# Side-chain substitutions in a nanobody against a DUF2958 protein

The target was a DUF2958 domain-containing protein from Desulfovibrionaceae: MTTKSKGLVPRMPRLYETEDTPADEKLIWAHFFFGDSHWYAAEFDGKDTFFGYAVLNGDMMNSEWGYFSLAELTELKVGPFVVCVEDGWRVREFKEVMSERHGGGWNG

The starting binder was a 124-residue nanobody (VHH): QVQLVESGGGLVQPGGSLRLSCAASGFNLLYYIMNWVRQPPGKGLEWVSGISHFGNRTTYADSVEGRFTIIRDNDKKMVYLQMTSLKTEDTAVYYCAREKRRVTGFSGGEFDVEGQGTQVTVSS

Computed backbone of the complex, before any changes:
């Protein structure tokens, strides 16, 4: 069987693997959401911990980079509603994601 | 290992200026919010200022806003606190502290104070 890619099968970087990439250029590999809250993953430790960007309750003013836990997201519930993962996510740069999804007003 | 080394403190007169430096090593500075905290004589730690991972957001305690400026240089692994219009109540040991910001829910983080700090004394 032959793998067809630019030499590597793409996967989300491990923690610190994108340390030399400016914030605006970091690739976003996944989008979790719950209502107006959003978590954009750039790095993952392979088990539970992401490094990425969060917008909580639509609050772009206080949106920021940080760590978030897969287990904690999975446990987040309000009534029957849970955090969802966006299907069909296209990996692209952080600034592109922010411009598309939140307009030009992110704390970038 | 993780090290934060503060420097630049000293004795100044009221109204004077100082620039504090924090040299970081043993970890990737980019992945932390950086803060200055201070301990006045005989008191507990008091938060002074913070700066986001990429430097685009700065925050200040009310007591220092307009007088202090926090700066980071991720390439040089340095954090600075430019202090002006110093007052006697600014007398304290100043520490830089890294913060691993958790963003799953409401904001919050864990502050690590690792260094010995740098003494600032404002006295006429």
């Amino acid at each position: 069987m032959t793998t067809k890619s630019k030499g590597l099968v793409p996967r989300m970087p491990r923690l610190y693997e994108t340390e030399d990439t400016p914030a605006d250029e970091k690739l976003i590999w996944a989008h979790f959401f719950f209502g107006d809250s959003h978590w954009y993953a750039a790095e993952f430790d392979g088990k539970d911990t992401f490094f990425g960007y969060a917008v909580l309750n639509g609050d772009m003013m206080n949106s920021e980079w940080g760590y978030f836990s897969l287990a904690e997201l999975t446990e987040l519930k309000v009534g029957p509603f849970v955090v969802c993962v966006e299907d069909g996510w296209r990996v692209r740069e952080f600034k592109e994601v922010m411009s598309e999804r939140h307009g030009g007003g992110w704390n970038g | 290992q993780v090290q934060l080394v503060e420097s630049g403190g000293g004795l100044v007169q009221p109204g004077g200026s100082l620039r504090l430096s924090c040299a970081a090593s043993g970890f990737n500075l980019l992945y932390y919010i950086m803060n200055w905290v201070r301990q006045p004589p005989g008191k507990g730690l008091e938060w002074v200022s913070g700066i986001s991972h990429f430097g685009n957001r700065t925050t200040y305690a009310d007591s220092v806003e307009g007088r202090f400026t926090i700066i980071r240089d991720n390439d040089k692994k340095m954090v600075y606190l430019q202090m002006t219009s110093l007052k006697t109540e600014d007398t304290a040991v100043y520490y830089c502290a890294r913060e691993k910001r958790r963003v799953t829910g409401f904001s919050g983080g864990e502050f690590d104070v690792e260094g010995q700090g740098t003494q600032v004394t404002v006295s006429s």

The site lay across target strands carrying Trp39, Glu43, Phe51 and Glu64 to Ser69, bordered by a loop with Tyr16 and Glu19 and a helix with Glu72 and Leu73. The binder's first recognition loop, CDR1, met target Glu19, CDR2 covered target Trp65, and CDR3 paired backbone to backbone with target Tyr67.

Numbering is sequential along each chain and follows no antibody scheme. All structures and outcomes here were computed predictions, and real binding may differ.

## Variant 1: His53→Pro and Lys100→Ala

Pairing His53→Pro in CDR2 with Lys100→Ala in CDR3 gave a predicted loss against the starting design. Binder His53 had rested on target Phe51 and Trp65, and binder Lys100 on target Tyr67. The variant could not be placed reliably, and the two effects could not be separated.

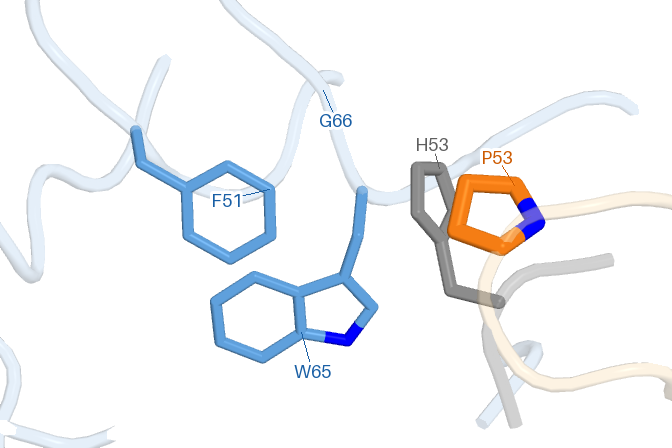
His53→Pro near target Phe51 and Trp65, with the old side chain gray, the new one orange and target residues blue. Dashes in these pictures mark polar contacts in a single prediction; only those that persist from model to model count as bonds in the text.

## Variant 2: Tyr31→Thr

Tyr31→Thr in CDR1 underperformed in silico. The tyrosine had contacted target Tyr16, Glu19, Glu43 and Phe51, hydrogen bonding to Glu43 and the Glu19 backbone. No dependable binding geometry emerged, but threonine was probably too short to span those partners.

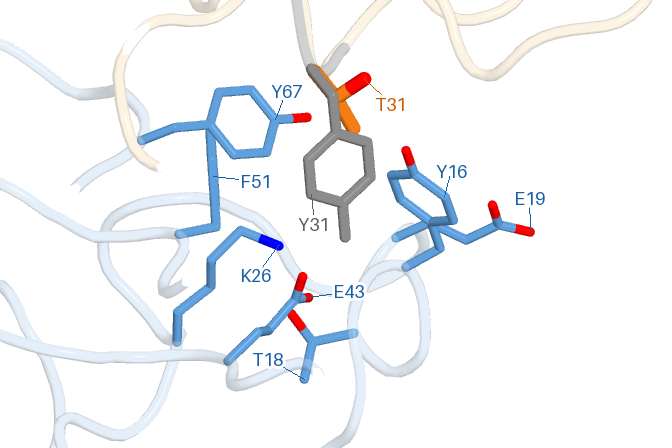
Tyr31→Thr laid onto the earlier design's pose, among target Tyr16, Glu19, Glu43 and Phe51.

## Variant 3: Thr104→Leu

Thr104→Leu in CDR3 left the prediction essentially unchanged and was not kept. Threonine's hydrogen bonds to target Glu72 and the Ser69 backbone disappeared, as did its backbone bond to target Trp39. Leucine still lay against target Glu72 and Leu73 and added packing with Trp39, which may have compensated.

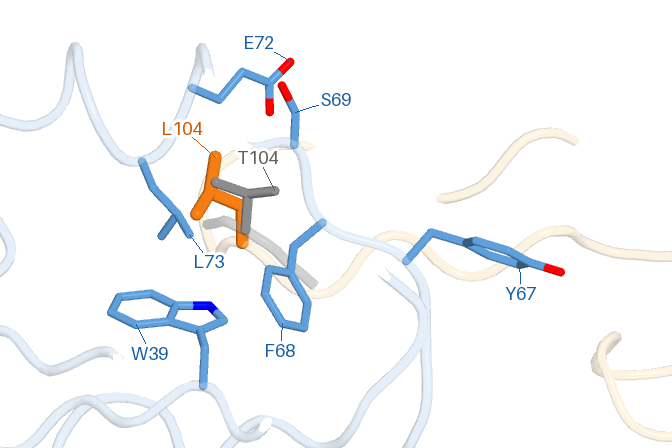
Thr104→Leu beside target Trp39, Ser69, Glu72 and Leu73.

## Variant 4: His53→Ile

His53→Ile produced a predicted loss, leaving the starting design as the running best. The variant's placement was uncertain. A branched aliphatic group may have suited the rings of target Phe51 and Trp65 less well than the flat histidine had.

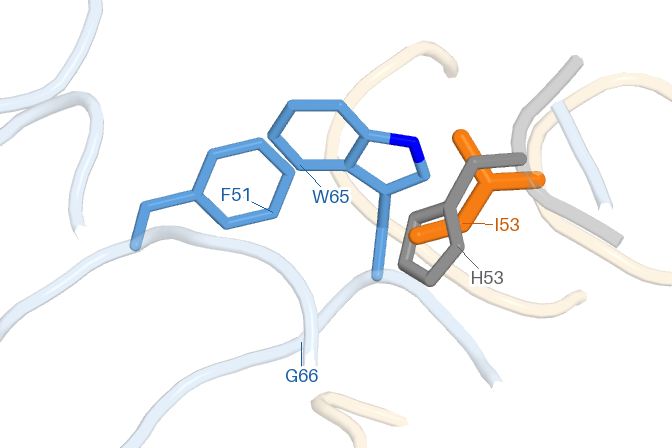
His53→Ile next to target Phe51 and Trp65.

## Variant 5: Gly105→Phe

Gly105→Phe in CDR3 outperformed the starting design in silico and became the running best. Glycine had only grazed target Leu56, whereas phenylalanine lay against target Glu72 and Leu76, plausibly burying more nonpolar surface.

Elsewhere, binder Tyr31 reached target Tyr67, and binder Arg57 and Ser107 hydrogen bonded to target Asn62 and Glu64, respectively. Binder Thr104 gave up its packing with target Glu72.

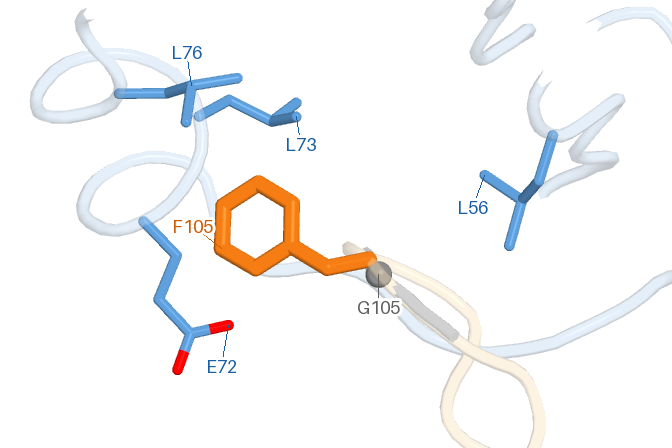
Gly105→Phe with target Leu56, Glu72, Leu73 and Leu76.

## Variant 6: Arg101→Ile and Phe105→Val

Arg101→Ile and Phe105→Val, both in CDR3, brought a large predicted loss. Binder Arg101 had formed a salt bridge with target Glu64 and a backbone bond with target Tyr67. Isoleucine removed the charge, while valine offered less reach toward target Glu72 and Leu76. Either could have mattered, and the modelled complex was too uncertain to interpret.

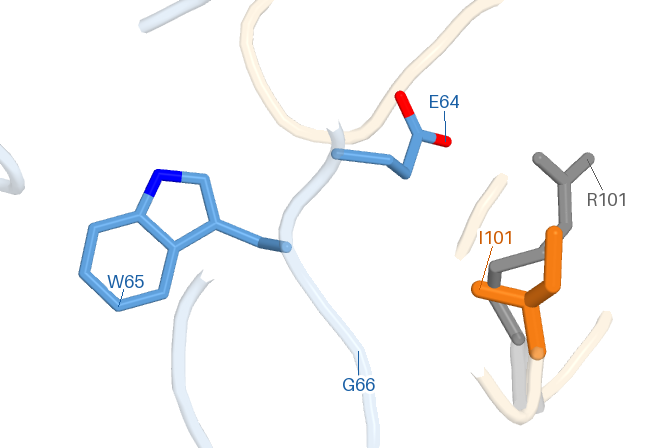
Arg101→Ile near target Glu64, Trp65 and Gly66.

## Variant 7: His53→Pro and Asn56→Gly

With His53→Pro and Asn56→Gly in CDR2, the binder underperformed heavily in silico. Proline lost histidine's contacts with target Phe51 and Trp65 and merely brushed Glu64. Binder position 56 made only glancing contact with the target's C-terminus before and after.

Binder Phe54 and Phe106 picked up target Phe51 and Leu56, respectively, but target Glu64 lost its salt bridge to binder Arg101, its packing with Val103 and its hydrogen bond to Ser107. The disturbance thus appeared to spread into CDR3.

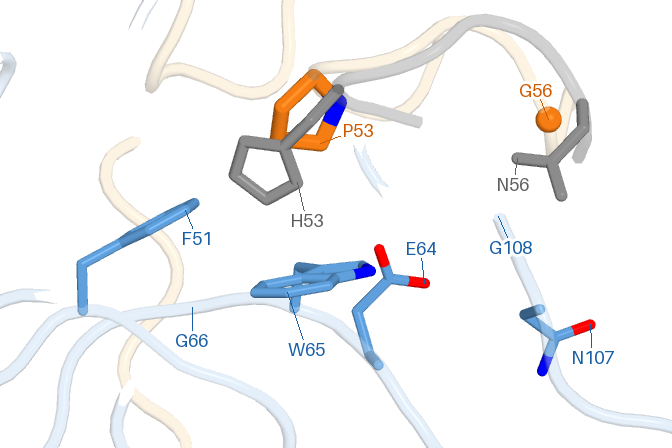
His53→Pro and Asn56→Gly with target Phe51, Glu64, Trp65, Asn107 and Gly108.

## Variant 8: Val103→Gly

Val103→Gly in CDR3 caused a large predicted loss. Valine had nestled among target Ala54, Glu64, Gly66 and Phe68, its backbone bonded to target Trp39 and Tyr67. The variant had no trustworthy placement. Glycine probably left that space empty and loosened the paired backbone.

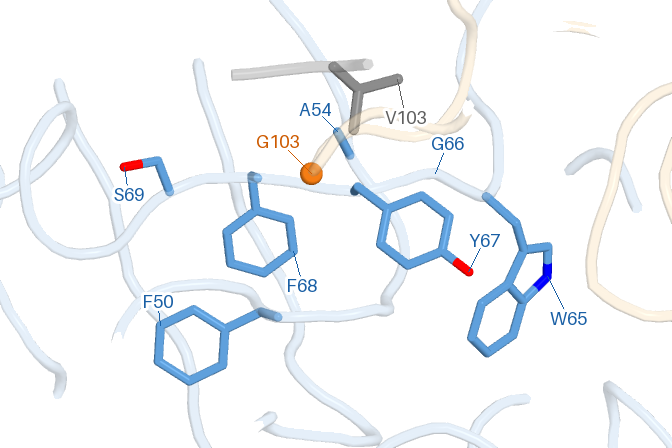
Val103→Gly laid onto the earlier design's pose, near target Ala54, Gly66, Tyr67 and Phe68.

## Variant 9: His53→Ala and Asn56→Gly

His53→Ala with Asn56→Gly underperformed the running best by a wide margin in silico. No reliable arrangement was found. Alanine lacked the ring that had met target Phe51 and Trp65, and glycine may have made CDR2 more flexible, but this pair isolated neither effect.

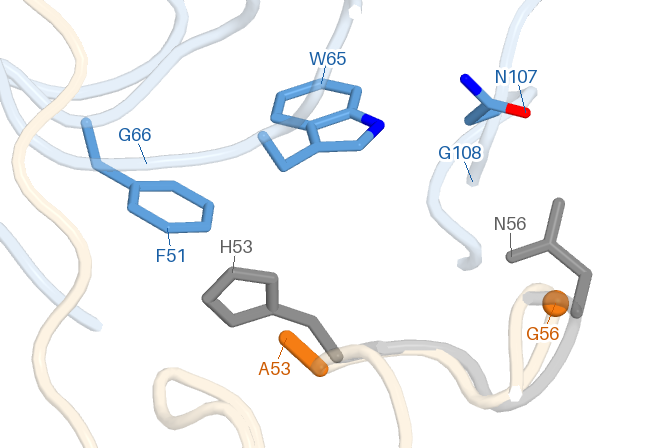
His53→Ala and Asn56→Gly beside target Phe51, Trp65, Asn107 and Gly108.

## Variant 10: His53→Ile

His53→Ile, this time in the binder carrying Phe105, gave a predicted loss. Isoleucine retained contact with target Phe51 and Trp65. The binder even added a bond from the Tyr31 backbone to target Tyr67 and a salt bridge from Arg102 to target Glu72. These contacts did not explain the result.

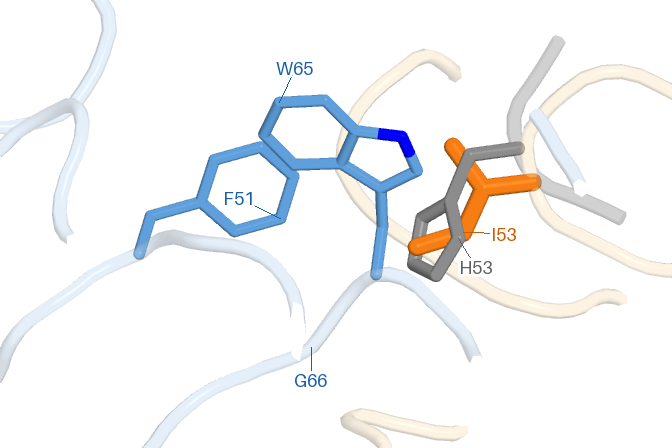
His53→Ile with target Phe51, Trp65 and Gly66.

## Variant 11: Tyr31→Leu

Tyr31→Leu led to a large predicted loss. The binder's position on the target was left unresolved. Leucine was hydrophobic but had neither a hydroxyl for target Glu43 and the Glu19 backbone nor a ring for target Tyr16, Phe51 and Tyr67. Together with the threonine result, this suggested that the site favored a long aromatic group with a polar tip.

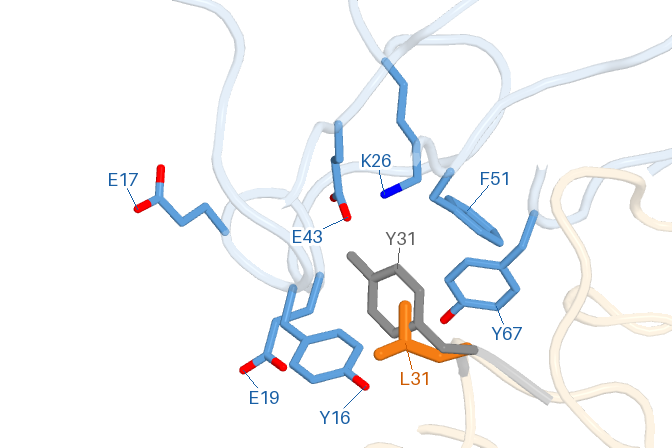
Tyr31→Leu laid onto the earlier design's pose, among target Tyr16, Glu19, Glu43 and Phe51.

## Variant 12: Val103→Trp

Val103→Trp strongly underperformed in silico. Tryptophan kept valine's backbone bonds, reached target Leu56 and bonded to the backbone of target Glu64 and Trp65, but lost Phe68. Despite some new packing nearby, binder Arg101 lost its salt bridge to target Glu64, and binder Thr104 its backbone bond to target Trp39. The bulky ring seemed to fit at its neighbors' expense.

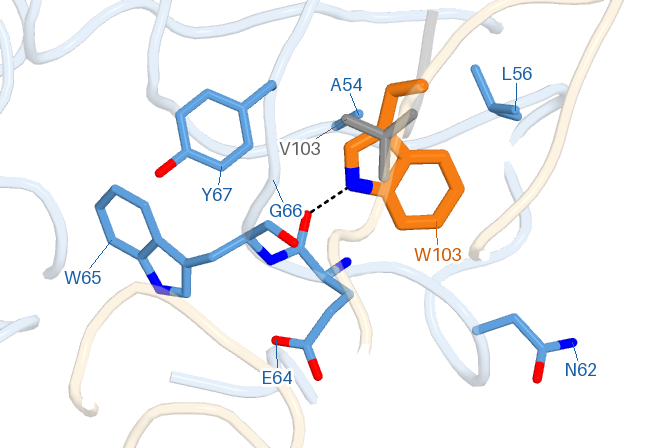
Val103→Trp among target Ala54, Leu56, Glu64, Trp65 and Tyr67.

## Variant 13: Asn28→Pro

Asn28→Pro in CDR1 delivered a predicted gain and joined Phe105 in the running best. Proline gave up asparagine's hydrogen bond to target Glu19 but stayed against that residue and also met target Tyr16. Binder Tyr32 gained a hydrogen bond to the same tyrosine, while binder Tyr31 left target Tyr67. Proline's rigid ring may have both covered the aromatic surface and steadied the loop.

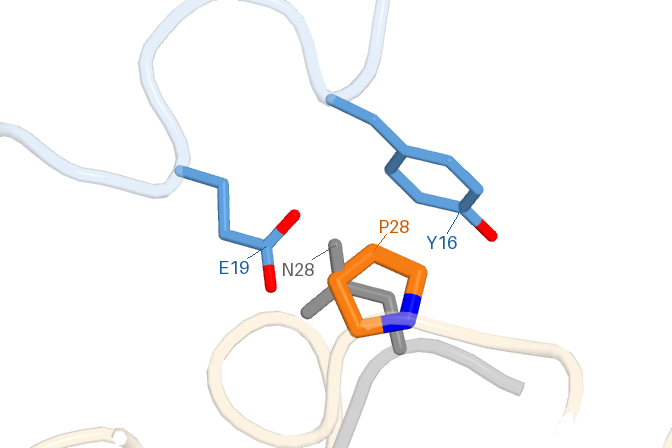
Asn28→Pro beside target Tyr16 and Glu19.

## Variant 14: Phe54→Gly and Thr104→Leu

Combining Phe54→Gly in CDR2 with Thr104→Leu resulted in a large predicted loss. Phenylalanine had touched target Ala23, Lys26, Trp65 and Gly108, whereas glycine held no lasting contact. Leucine met target Trp39 and Glu72 without threonine's hydrogen bonds. Since Thr104→Leu alone had been neutral, the missing ring was the likelier cause, although that comparison came from an earlier background.

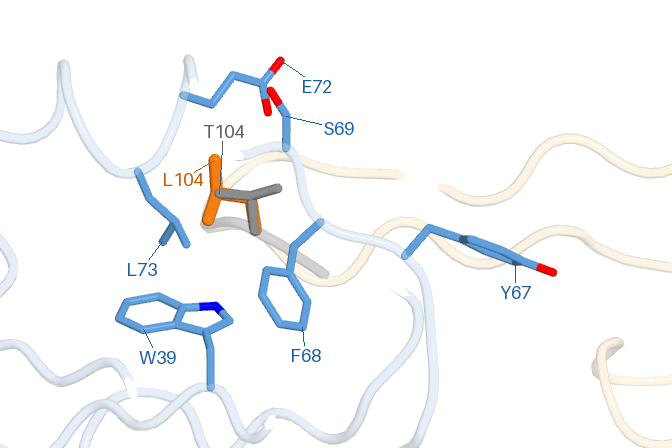
Thr104→Leu near target Trp39, Phe68, Glu72 and Leu73.

## Variant 15: Leu30→Ser and Arg102→Phe

Leu30→Ser in CDR1 and Arg102→Phe in CDR3 together outperformed the running best in silico, and both were carried forward. Serine gave up leucine's contact with target Glu19 and only skimmed Phe51. Phenylalanine settled against target Tyr67, which arginine had scarcely reached. Binder Asn56 also shifted its hydrogen bond from the backbone of target Asn107 to that of Gly108. The new aromatic contact was a plausible contributor, but neither substitution was tested alone.

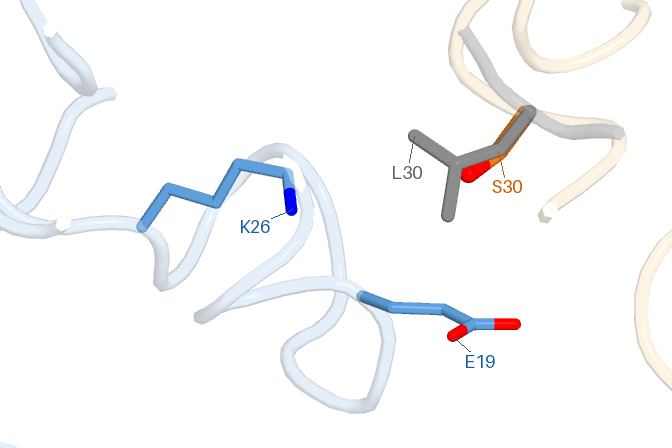
Leu30→Ser with target Glu19 and Lys26.

## Variant 16: Pro28→Arg

Pro28→Arg registered a predicted loss. Arginine kept contact with target Tyr16 and Glu19, adding a bond to the Tyr16 backbone and a salt bridge to Glu19. However, binder Tyr32 and Asn56 lost their hydrogen bonds to target Tyr16 and Gly108, respectively. The charge pair may have been worth less than proline's restraint on the loop.

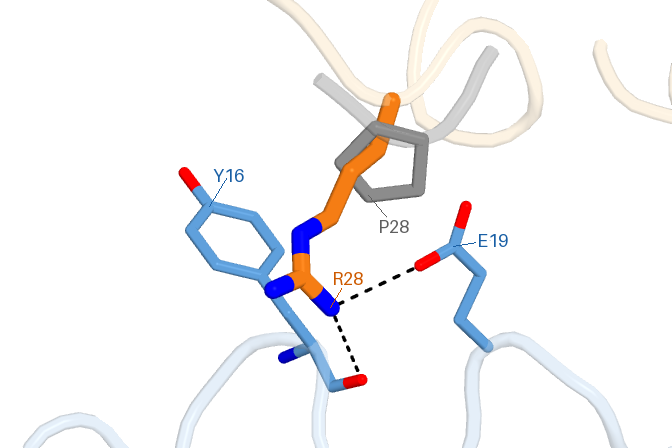
Pro28→Arg next to target Tyr16 and Glu19.

## Variant 17: Asn56→Gly

On its own, Asn56→Gly yielded a predicted gain and entered the running best. Asparagine had leaned on target Asn107 and Gly108 and bonded to the latter's backbone, while glycine hardly reached Gly108. The contacts did not account for the gain, though glycine may have eased the CDR2 turn. The result pointed to the His53 substitutions as the likelier liability in variants 7 and 9, allowing for the changed background.

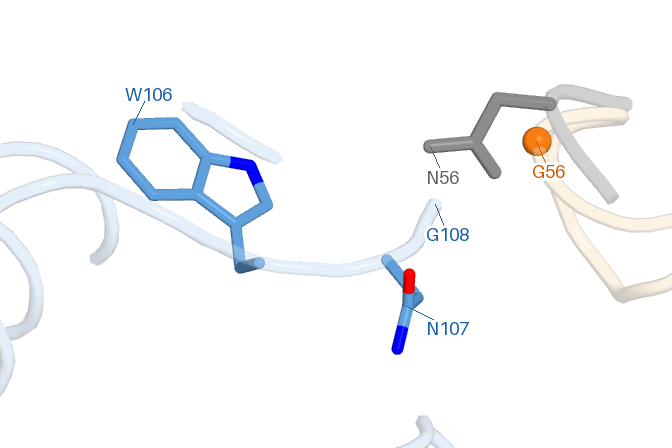
Asn56→Gly near target Trp106, Asn107 and Gly108.

## Variant 18: Thr104→Gly

Thr104→Gly underperformed sharply in silico. Glycine made a backbone bond with target Tyr67 but lost threonine's packing with target Phe68 and Leu73 and its bonds to Trp39, Ser69 and Glu72. Binder Lys100 also left target Tyr67, and binder Arg101 lost its salt bridge. Because leucine had been tolerated, side-chain bulk or backbone restraint probably mattered more here than the hydroxyl.

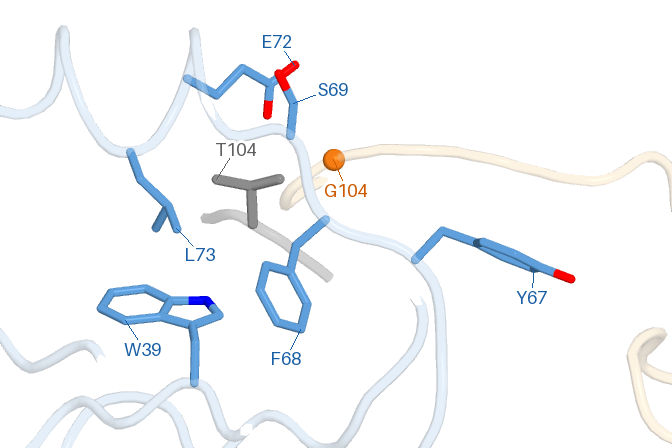
Thr104→Gly among target Trp39, Tyr67, Phe68, Glu72 and Leu73.

## Variant 19: Phe102→Trp

Phe102→Trp came out about level with the running best in silico and was not adopted. Tryptophan kept the contact with target Tyr67 and extended to Thr49 and Phe68, while binder Arg57 bonded to the backbone of target Met61. The smaller ring apparently already covered the useful surface.

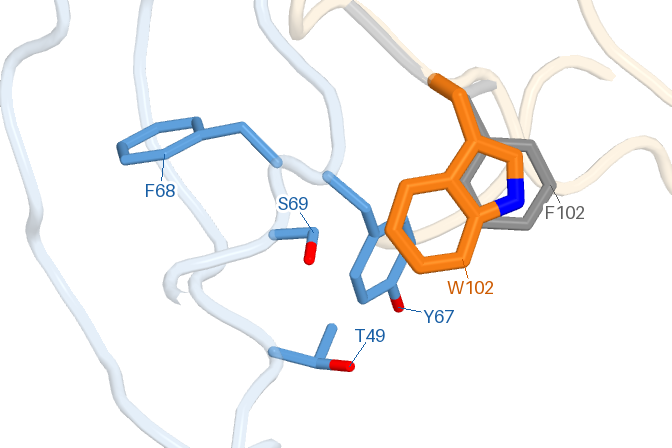
Phe102→Trp beside target Thr49, Tyr67 and Phe68.

## The overall best design

Variant 17 ranked highest, with this sequence: QVQLVESGGGLVQPGGSLRLSCAASGFPLSYYIMNWVRQPPGKGLEWVSGISHFGGRTTYADSVEGRFTIIRDNDKKMVYLQMTSLKTEDTAVYYCAREKRFVTFFSGGEFDVEGQGTQVTVSS

It carried Asn28→Pro, Leu30→Ser, Asn56→Gly, Arg102→Phe and Gly105→Phe. Together these gave a large predicted gain over the starting design and a confidently modelled interface.

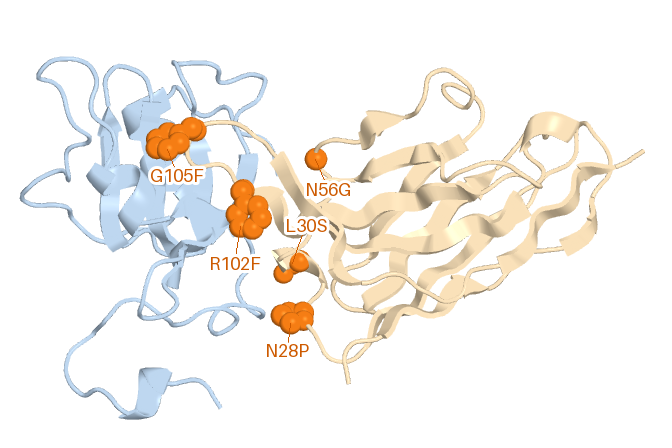
The final complex, with the target pale blue, the binder pale orange and side chains that differ from the start as orange spheres.

## What this target wants from a binder

The predictions favored a CDR3 paired with the backbone of target Tyr67 through binder positions 101 and 103. Valine suited position 103, where both glycine and tryptophan were very costly, and position 104 accepted threonine or leucine but not glycine. Phenylalanine at 105 extended the interface to target Leu76, and either phenylalanine or tryptophan at 102 covered target Tyr67. The salt bridge from binder Arg101 to target Glu64 vanished in several large losses, although its contribution was never isolated.

In the other loops, the predictions favored binder Tyr31 reaching target Glu19 and Glu43, His53 against target Phe51 and Trp65, and probably the neighboring ring of binder Phe54. Proline was preferred at binder position 28 and glycine at 56, while serine at 30 was supported only alongside Phe102.

The changes to avoid were shortening binder Tyr31, replacing His53, stripping the side chains from 103 or 104, and overfilling 103. Added hydrogen bonds or salt bridges did not by themselves signal better predicted binding, particularly when neighboring interactions were lost in exchange.